A proline sits in a target helix, its ring offering a small nonpolar surface beside a phenylalanine and a run of leucines. The target is the gliding motility regulatory protein from Paenibacillus, possibly a single domain of it, and the binder is an 88-residue minibinder. All structures here are predicted, and the binding outcomes are computed from them rather than measured.

Target sequence: MKKIVIIDDSAPFTLLIKQLLETEDVIVESYEDAGDFLKIPSRITGYDLIILDIHLPDVDGLHVLENLKNKPATKDIPVLLLSGDSRSEMVIRGMRMGAIDFMTKPIDPAQLIERVLDHLDRGIDQS

Starting binder: MSKEELIERLRKILYKIAEEDVKNGKDESYLKEYPGLTVEERVELASEEMKGISEEKLEILLYIAEDGFKEGFIDFNNIAFLVEKKGR

Backbone model:
Amino acid sequence: MKKIVIIDDSAPFTLLIKQLLETEDVIVESYEDAGDFLKIPSRITGYDLIILDIHLPDVDGLHVLENLKNKPATKDIPVLLLSGDSRSEMVIRGMRMGAIDFMTKPIDPAQLIERVLDHLDRGIDQS
Amino acid sequence: MSKEELIERLRKILYKIAEEDVKNGKDESYLKEYPGLTVEERVELASEEMKGISEEKLEILLYIAEDGFKEGFIDFNNIAFLVEKKGR
């Protein structure tokens, strides 16, 4: 059973992705801001993928990525970035900081599902 | 809001979503799985499936459809797929 987390401030978007991935037997947790996600104690374990919006209302998403990559519990979890601008230096920095992929908003939900499932399958095969 | 009102609102937003999809040339994806149906017939098929869905789930689908349409990320197949799966 695969488990992912989405950090994105669009509630209808995260709810749609959750509904779609649950039909694929993927457990999805979501956070609308990074503060709530980063405050959760040791209950953050076992994520197979993190989907991270770099345009969060409370903090720079690249700061969140840095935090994740500096902690033993989360540093090895693959991160897929969502960005409002594919030419942004923030996307380039995020990929250099260890994100495995990025997608540009507006996000096609079907494309996101395909990429998520592909990364989850490859993570199993390549770990 | 009654279940009948939820279904009617969801039906109306599905028609709006489908109209936008046709304008954008996305209607072929609807018809690939159901080659004998028009877009209108496909919307009505999804609407009939809503009768088997709980009010709680219909409220979720309506929220996704209406707000997702405003935000520009929703298409008809996203909602139709969920209606079909959640009706089971």

That proline is target P12. At the start, binder helix 4 lays Y63, I64 and D67 across target A11, P12, L15 and L16, while binder E71 hydrogen-bonds to target S10. A binder loop brings F73 and I74 to the same patch, and helix 5 extends the interface to target Q19, L20, T23 and P109. Each design makes one swap in the parent sequence, meaning the best binder so far.

## Design 1: K26→R

K26→R presumably leaves the binder on par with the parent sequence in binding the target. Neither residue makes a steady target contact from this helix 2 position, and the positive charge is conserved. Binder F81 loses its contact with target T23. The swap is not kept.

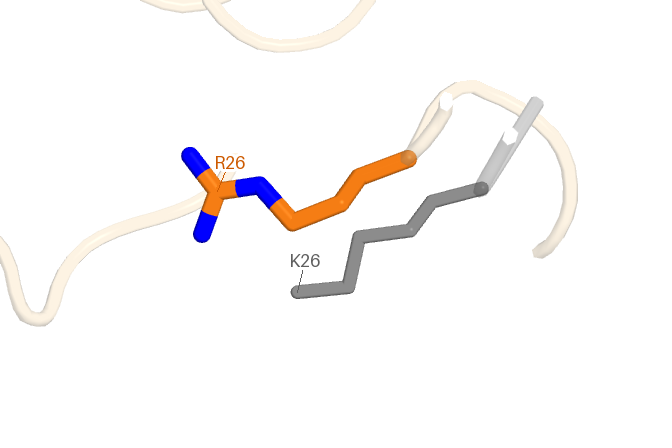
K26→R, with no target residue near enough to draw; close-ups show the old side chain in gray, the new in orange and target residues in blue. Dashes in these pictures mark polar contacts in a single prediction; the text goes by what most predictions agree on, which may be fewer bonds.

## Design 2: F73→W

For F73→W, predicted affinity is similar to that of the parent sequence. The loop phenylalanine lies against target P12, F13 and L16. The tryptophan variant cannot be placed reliably, so contacts do not explain the tie. F73 stays.

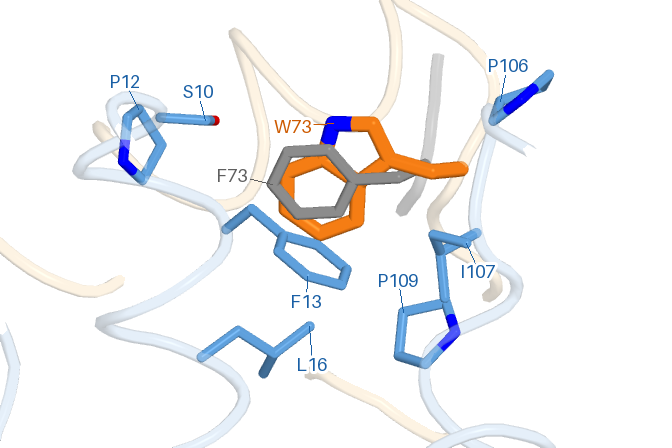
F73→W with target S10, P12, F13, L16, P106, I107 and P109.

## Design 3: I74→V

I74→V is expected to leave binding about as it is. The loop isoleucine rests on target L16, which valine, one carbon smaller, only grazes. Binder N78 also loses contact with that leucine. This small loss of packing seems tolerable, and the parent sequence stands.

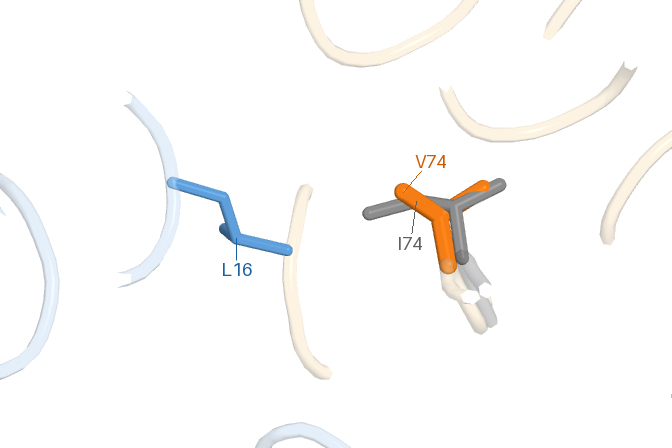
I74→V beside target L16.

## Design 4: L82→S

Predicted affinity for L82→S goes down. In helix 5, leucine sits against target Q19 and L20, whereas the serine variant has no dependable pose. A small polar side chain probably cannot replace that nonpolar packing.

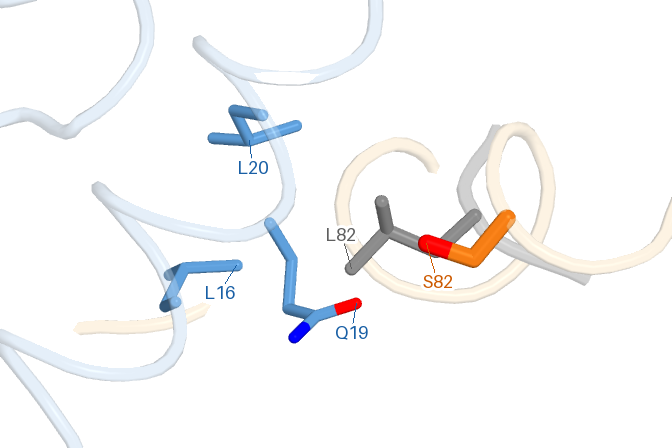
L82→S laid onto the earlier design's pose, with target L16, Q19 and L20.

## Design 5: I64→L

With I64→L, the binder's modelled hold on the target is looser. Isoleucine in helix 4 meets target L15 and L16. Leucine has the same size but branches farther from the backbone, so shape may matter here, although the variant's placement is too uncertain to show how.

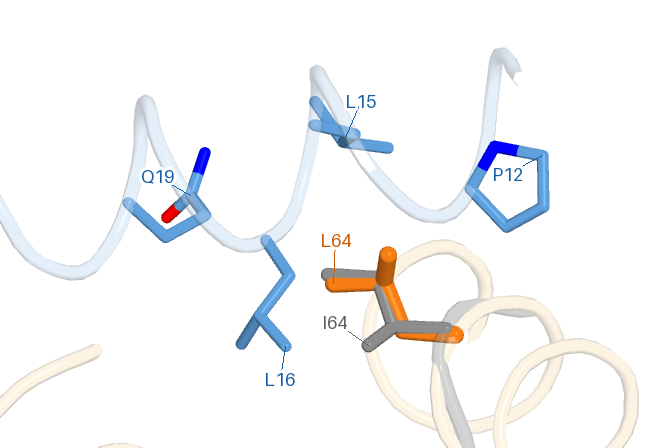
I64→L laid onto the earlier design's pose, with target P12, L15, L16 and Q19.

## Design 6: Y63→I

The computed affinity of Y63→I comes out behind that of the parent sequence. The helix 4 tyrosine covers target A11, P12 and L15. No reliable pose emerges with isoleucine, which plausibly lacks the broad, flat face that suits a proline ring.

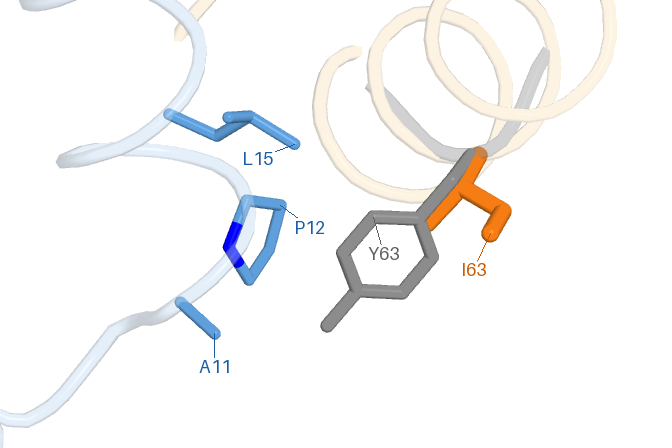
Y63→I laid onto the earlier design's pose, with target A11, P12 and L15.

## Design 7: D67→E

D67→E is predicted to make the binder far superior to the parent sequence. Both acids lean on target P12 from helix 4, and binder Y63 loses its contact with target A11. Glutamate's extra methylene may fit the proline better while holding the charge farther away, but the contacts do not explain so large a gain. E67 is carried forward.

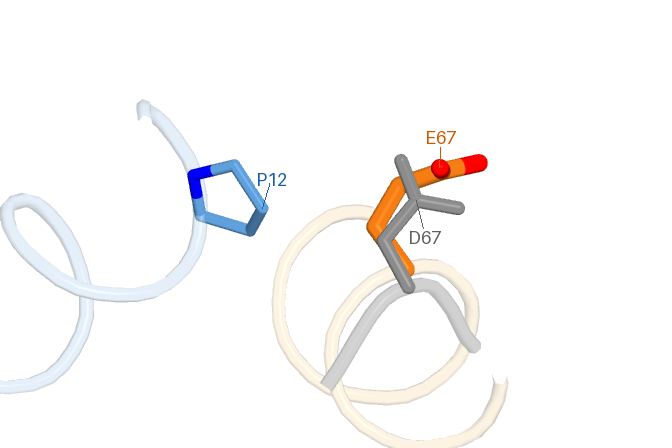
D67→E beside target P12.

## Design 8: Y63→I

With E67 in place, Y63→I has far lower predicted affinity than the parent sequence. Tyrosine here lies on target P12 and L15, and the isoleucine variant again cannot be placed with confidence. The nearby glutamate apparently does not make up for the missing ring.

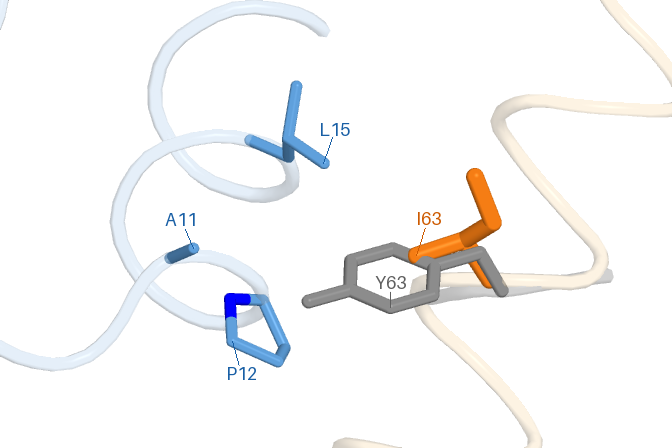
Y63→I with target A11, P12 and L15.

## Design 9: Y63→M

Y63→M is expected to weaken binding greatly. Tyrosine's packing against target P12 and L15 gives way to an uncertain pose. Methionine is longer and more flexible than isoleucine, so its loss suggests that nonpolar reach alone is not enough.

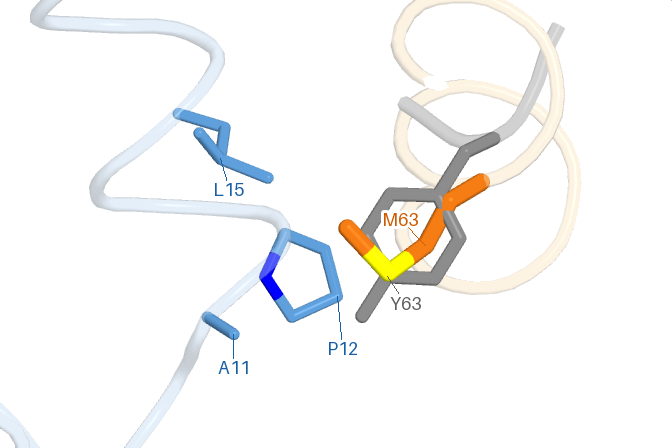
Y63→M with target A11, P12 and L15.

## Design 10: K86→Y

Predicted affinity for K86→Y goes up sharply. Lysine in helix 5 hydrogen-bonds to target Q19; tyrosine also does so and adds packing against the same glutamine. Binder K85 leaves target T23 and bonds to the backbone of target Q19 and E22. The ring and the new bonds probably secure this end of the helix. Y86 joins E67 in the parent sequence.

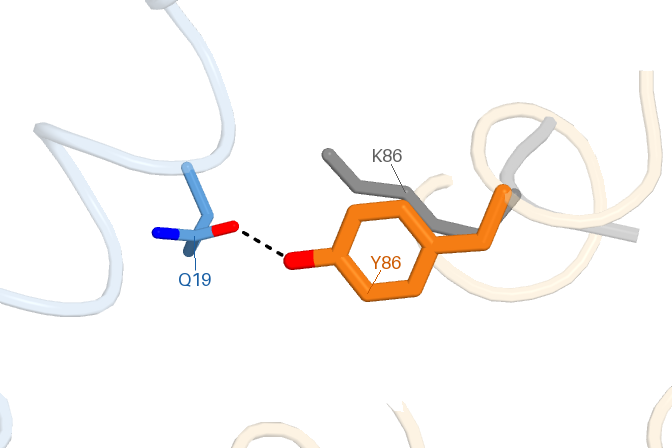
K86→Y beside target Q19, with the old binder laid onto the new pose.

## Design 11: E71→Y

After E71→Y, the modelled hold is much looser. The helix 4 glutamate hydrogen-bonds to target S10, while tyrosine finds no lasting partner. A carboxylate is a good acceptor for a serine hydroxyl, and the bulky ring likely cannot reproduce that geometry. Binder K85 also trades its backbone bonds for its earlier contact with target T23.

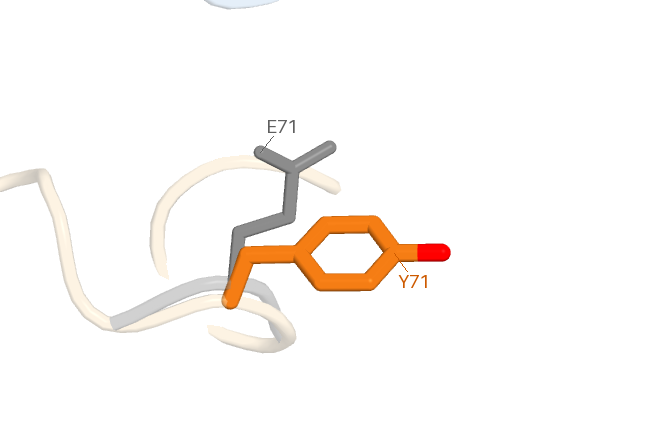
E71→Y, with the old binder laid onto the new pose and no target residue near enough to draw.

## Design 12: P35→N

Set against the parent sequence, P35→N comes out about even in computed affinity. Neither residue keeps a target contact from this loop, which probably explains the indifference. Proline stays.

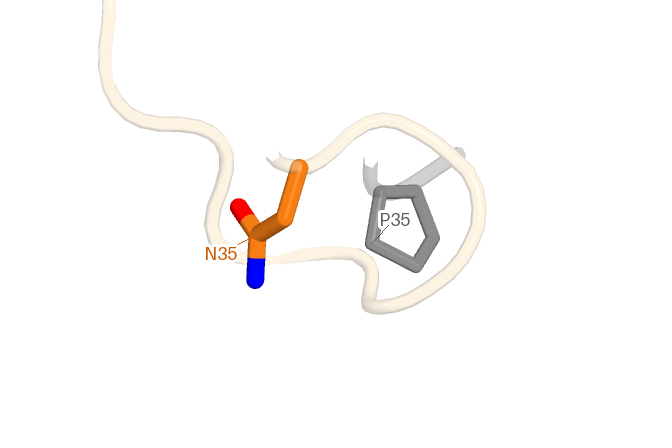
P35→N, with no target residue near enough to draw.

## Design 13: Y86→N

Y86→N presumably makes the binder inferior to the parent sequence. Tyrosine's hydrogen bond and packing with target Q19 both disappear, as do the bonds from binder K85 to the target backbone. Asparagine can form hydrogen bonds but is probably too short to do so here.

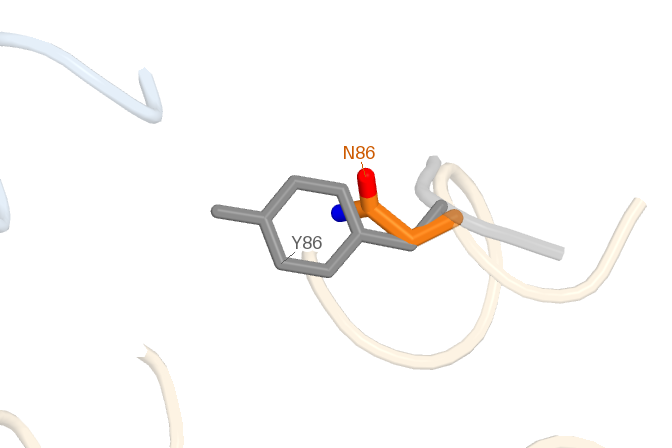
Y86→N, with the old binder laid onto the new pose and no target residue near enough to draw.

## Design 14: K57→G

For K57→G, predicted affinity is far lower. Lysine reaches from helix 4 to hydrogen-bond with target Q19, whereas glycine has no side chain and may also loosen the helix. Binder K85 drops its backbone bonds and returns to target T23, and binder D75 comes near target D108, a potentially repulsive pairing of negative charges.

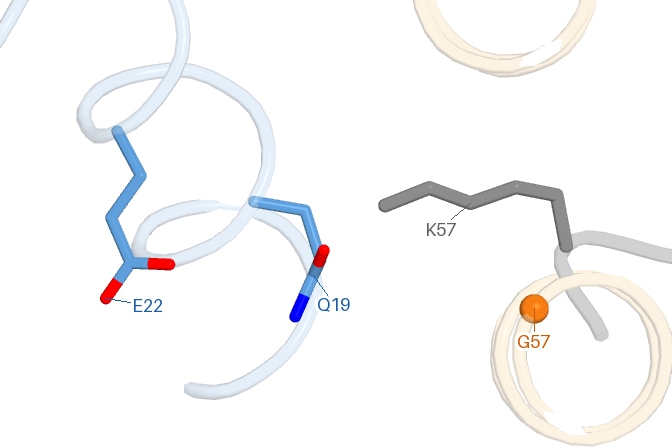
K57→G with target Q19 and E22.

## Design 15: N77→F

N77→F is expected to weaken binding. The helix 5 asparagine only brushes target P109, and phenylalanine makes no steady contact despite its size. Binder K85 again gives up its backbone bonds for target T23, so the cost may be indirect.

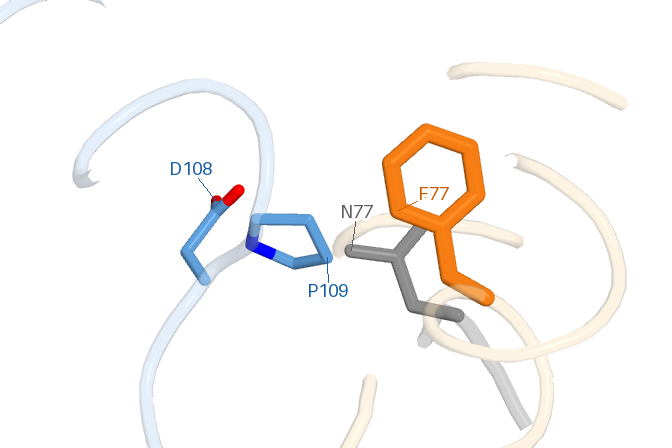
N77→F with target D108 and P109.

## Design 16: L82→I

Predicted affinity for L82→I falls. Isoleucine still meets target Q19 and L20, but binder Y86 loses its hydrogen bond to target Q19, and binder K85 shifts from its backbone bonds to target T23. Branching next to the backbone may alter how helix 5 seats.

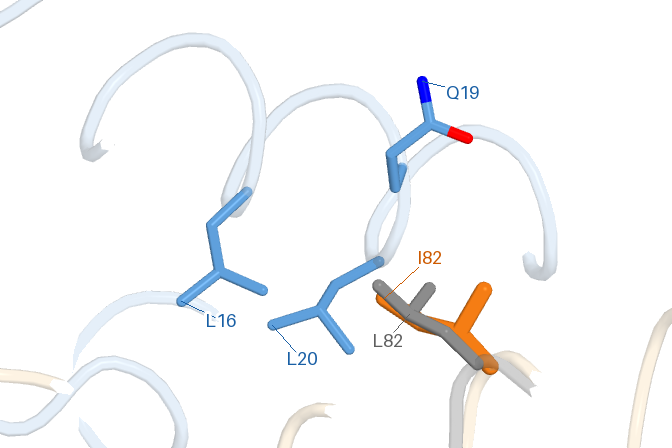
L82→I with target L16, Q19 and L20, the old binder laid onto the new pose.

## Design 17: Y63→M

Made in the parent sequence that carries Y86, Y63→M gives a much looser modelled hold. Methionine keeps tyrosine's contact with target P12 but misses target L15, suggesting that the ring is needed to span both. Elsewhere, binder I60 leaves target Q19, and binder L82 moves from target L20 to L16. Binder K85 gains a salt bridge with target E22 but loses its bond to the backbone of target Q19.

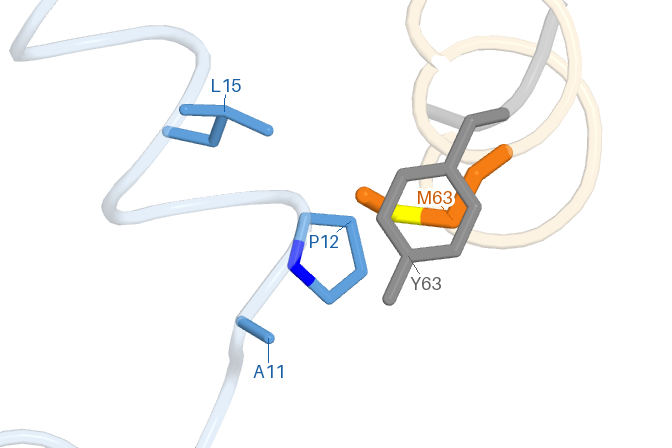
Y63→M beside target A11, P12 and L15.

## Design 18: L82→N

The computed affinity of L82→N comes out far behind. The binder takes a different pose: in place of leucine's packing against target Q19 and L20, asparagine touches target F102 and bonds to the backbone of target F102 and T104. As with serine, a polar residue seems unable to support the original site, and new hydrogen bonds in a shifted pose need not signal progress.

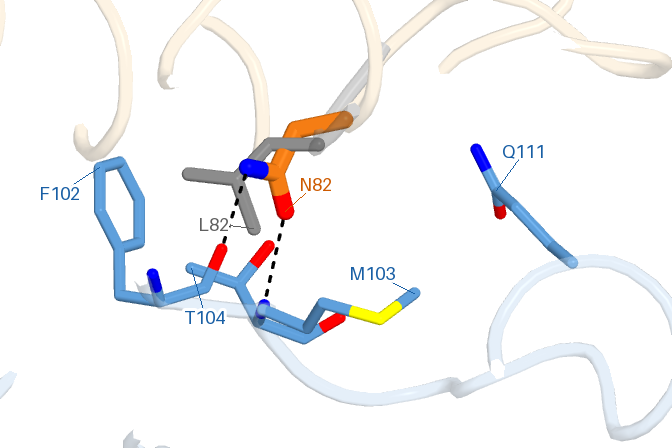
L82→N with target F102, M103, T104 and Q111, the old binder laid onto the new pose.

## Design 19: F73→G

F73→G presumably makes the binder superior to the parent sequence. The loop gives up a ring lying on target P12, F13 and L16 for a glycine that just skims target F13, K105 and P106. Packing grows elsewhere: binder Y63 reaches target A11, binder F81 target A110, and binder L82 target L16, though binder K85 loses its bond to the backbone of target E22. A smaller, more flexible loop residue may let both helices settle better. Tryptophan tied in the starting sequence, however, so size alone is not a full explanation. G73 is kept.

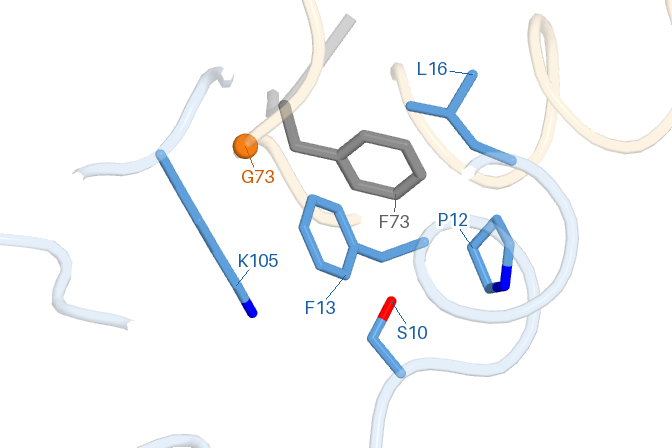
F73→G with target S10, P12, F13, L16 and K105.

## The resulting binder

The best design overall is D67→E + F73→G + K86→Y. It has a confidently modelled interface and is predicted to bind far better than the start.

Final sequence: MSKEELIERLRKILYKIAEEDVKNGKDESYLKEYPGLTVEERVELASEEMKGISEEKLEILLYIAEEGFKEGGIDFNNIAFLVEKYGR

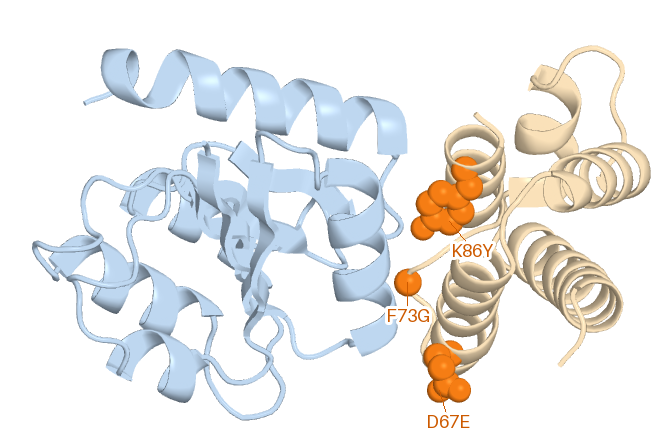
The whole final complex, with the target pale blue, the binder pale orange and side chains that differ from the start as orange spheres.

## What this target wants

The predictions favor a nonpolar center with hydrogen bonds at both ends. Around target P12, they prefer an aromatic tyrosine at binder position 63, glutamate over aspartate at 67, and a glutamate at 71 that bonds to target S10. Along target L15, L16 and L20, shape appears to count, with isoleucine preferred at binder position 64 and leucine at 82. At target Q19, they favor long hydrogen-bonding side chains, binder K57 and Y86, with binder K85 bonding to the target backbone.

In the binder loop, glycine is favored over phenylalanine at 73, while I74 covers target F13 and L16. The final model also has binder F81 against target L20, P109, A110 and I113, and binder N78 bonded to the backbone of target I107, though neither position is varied.

The predictions disfavor aliphatic replacements for binder Y63, polar residues at 82, exchanging leucine and isoleucine at 64 or 82, aromatic rings at 71 or 77, and glycine at 57 or asparagine at 86, where the bonds to target Q19 are lost.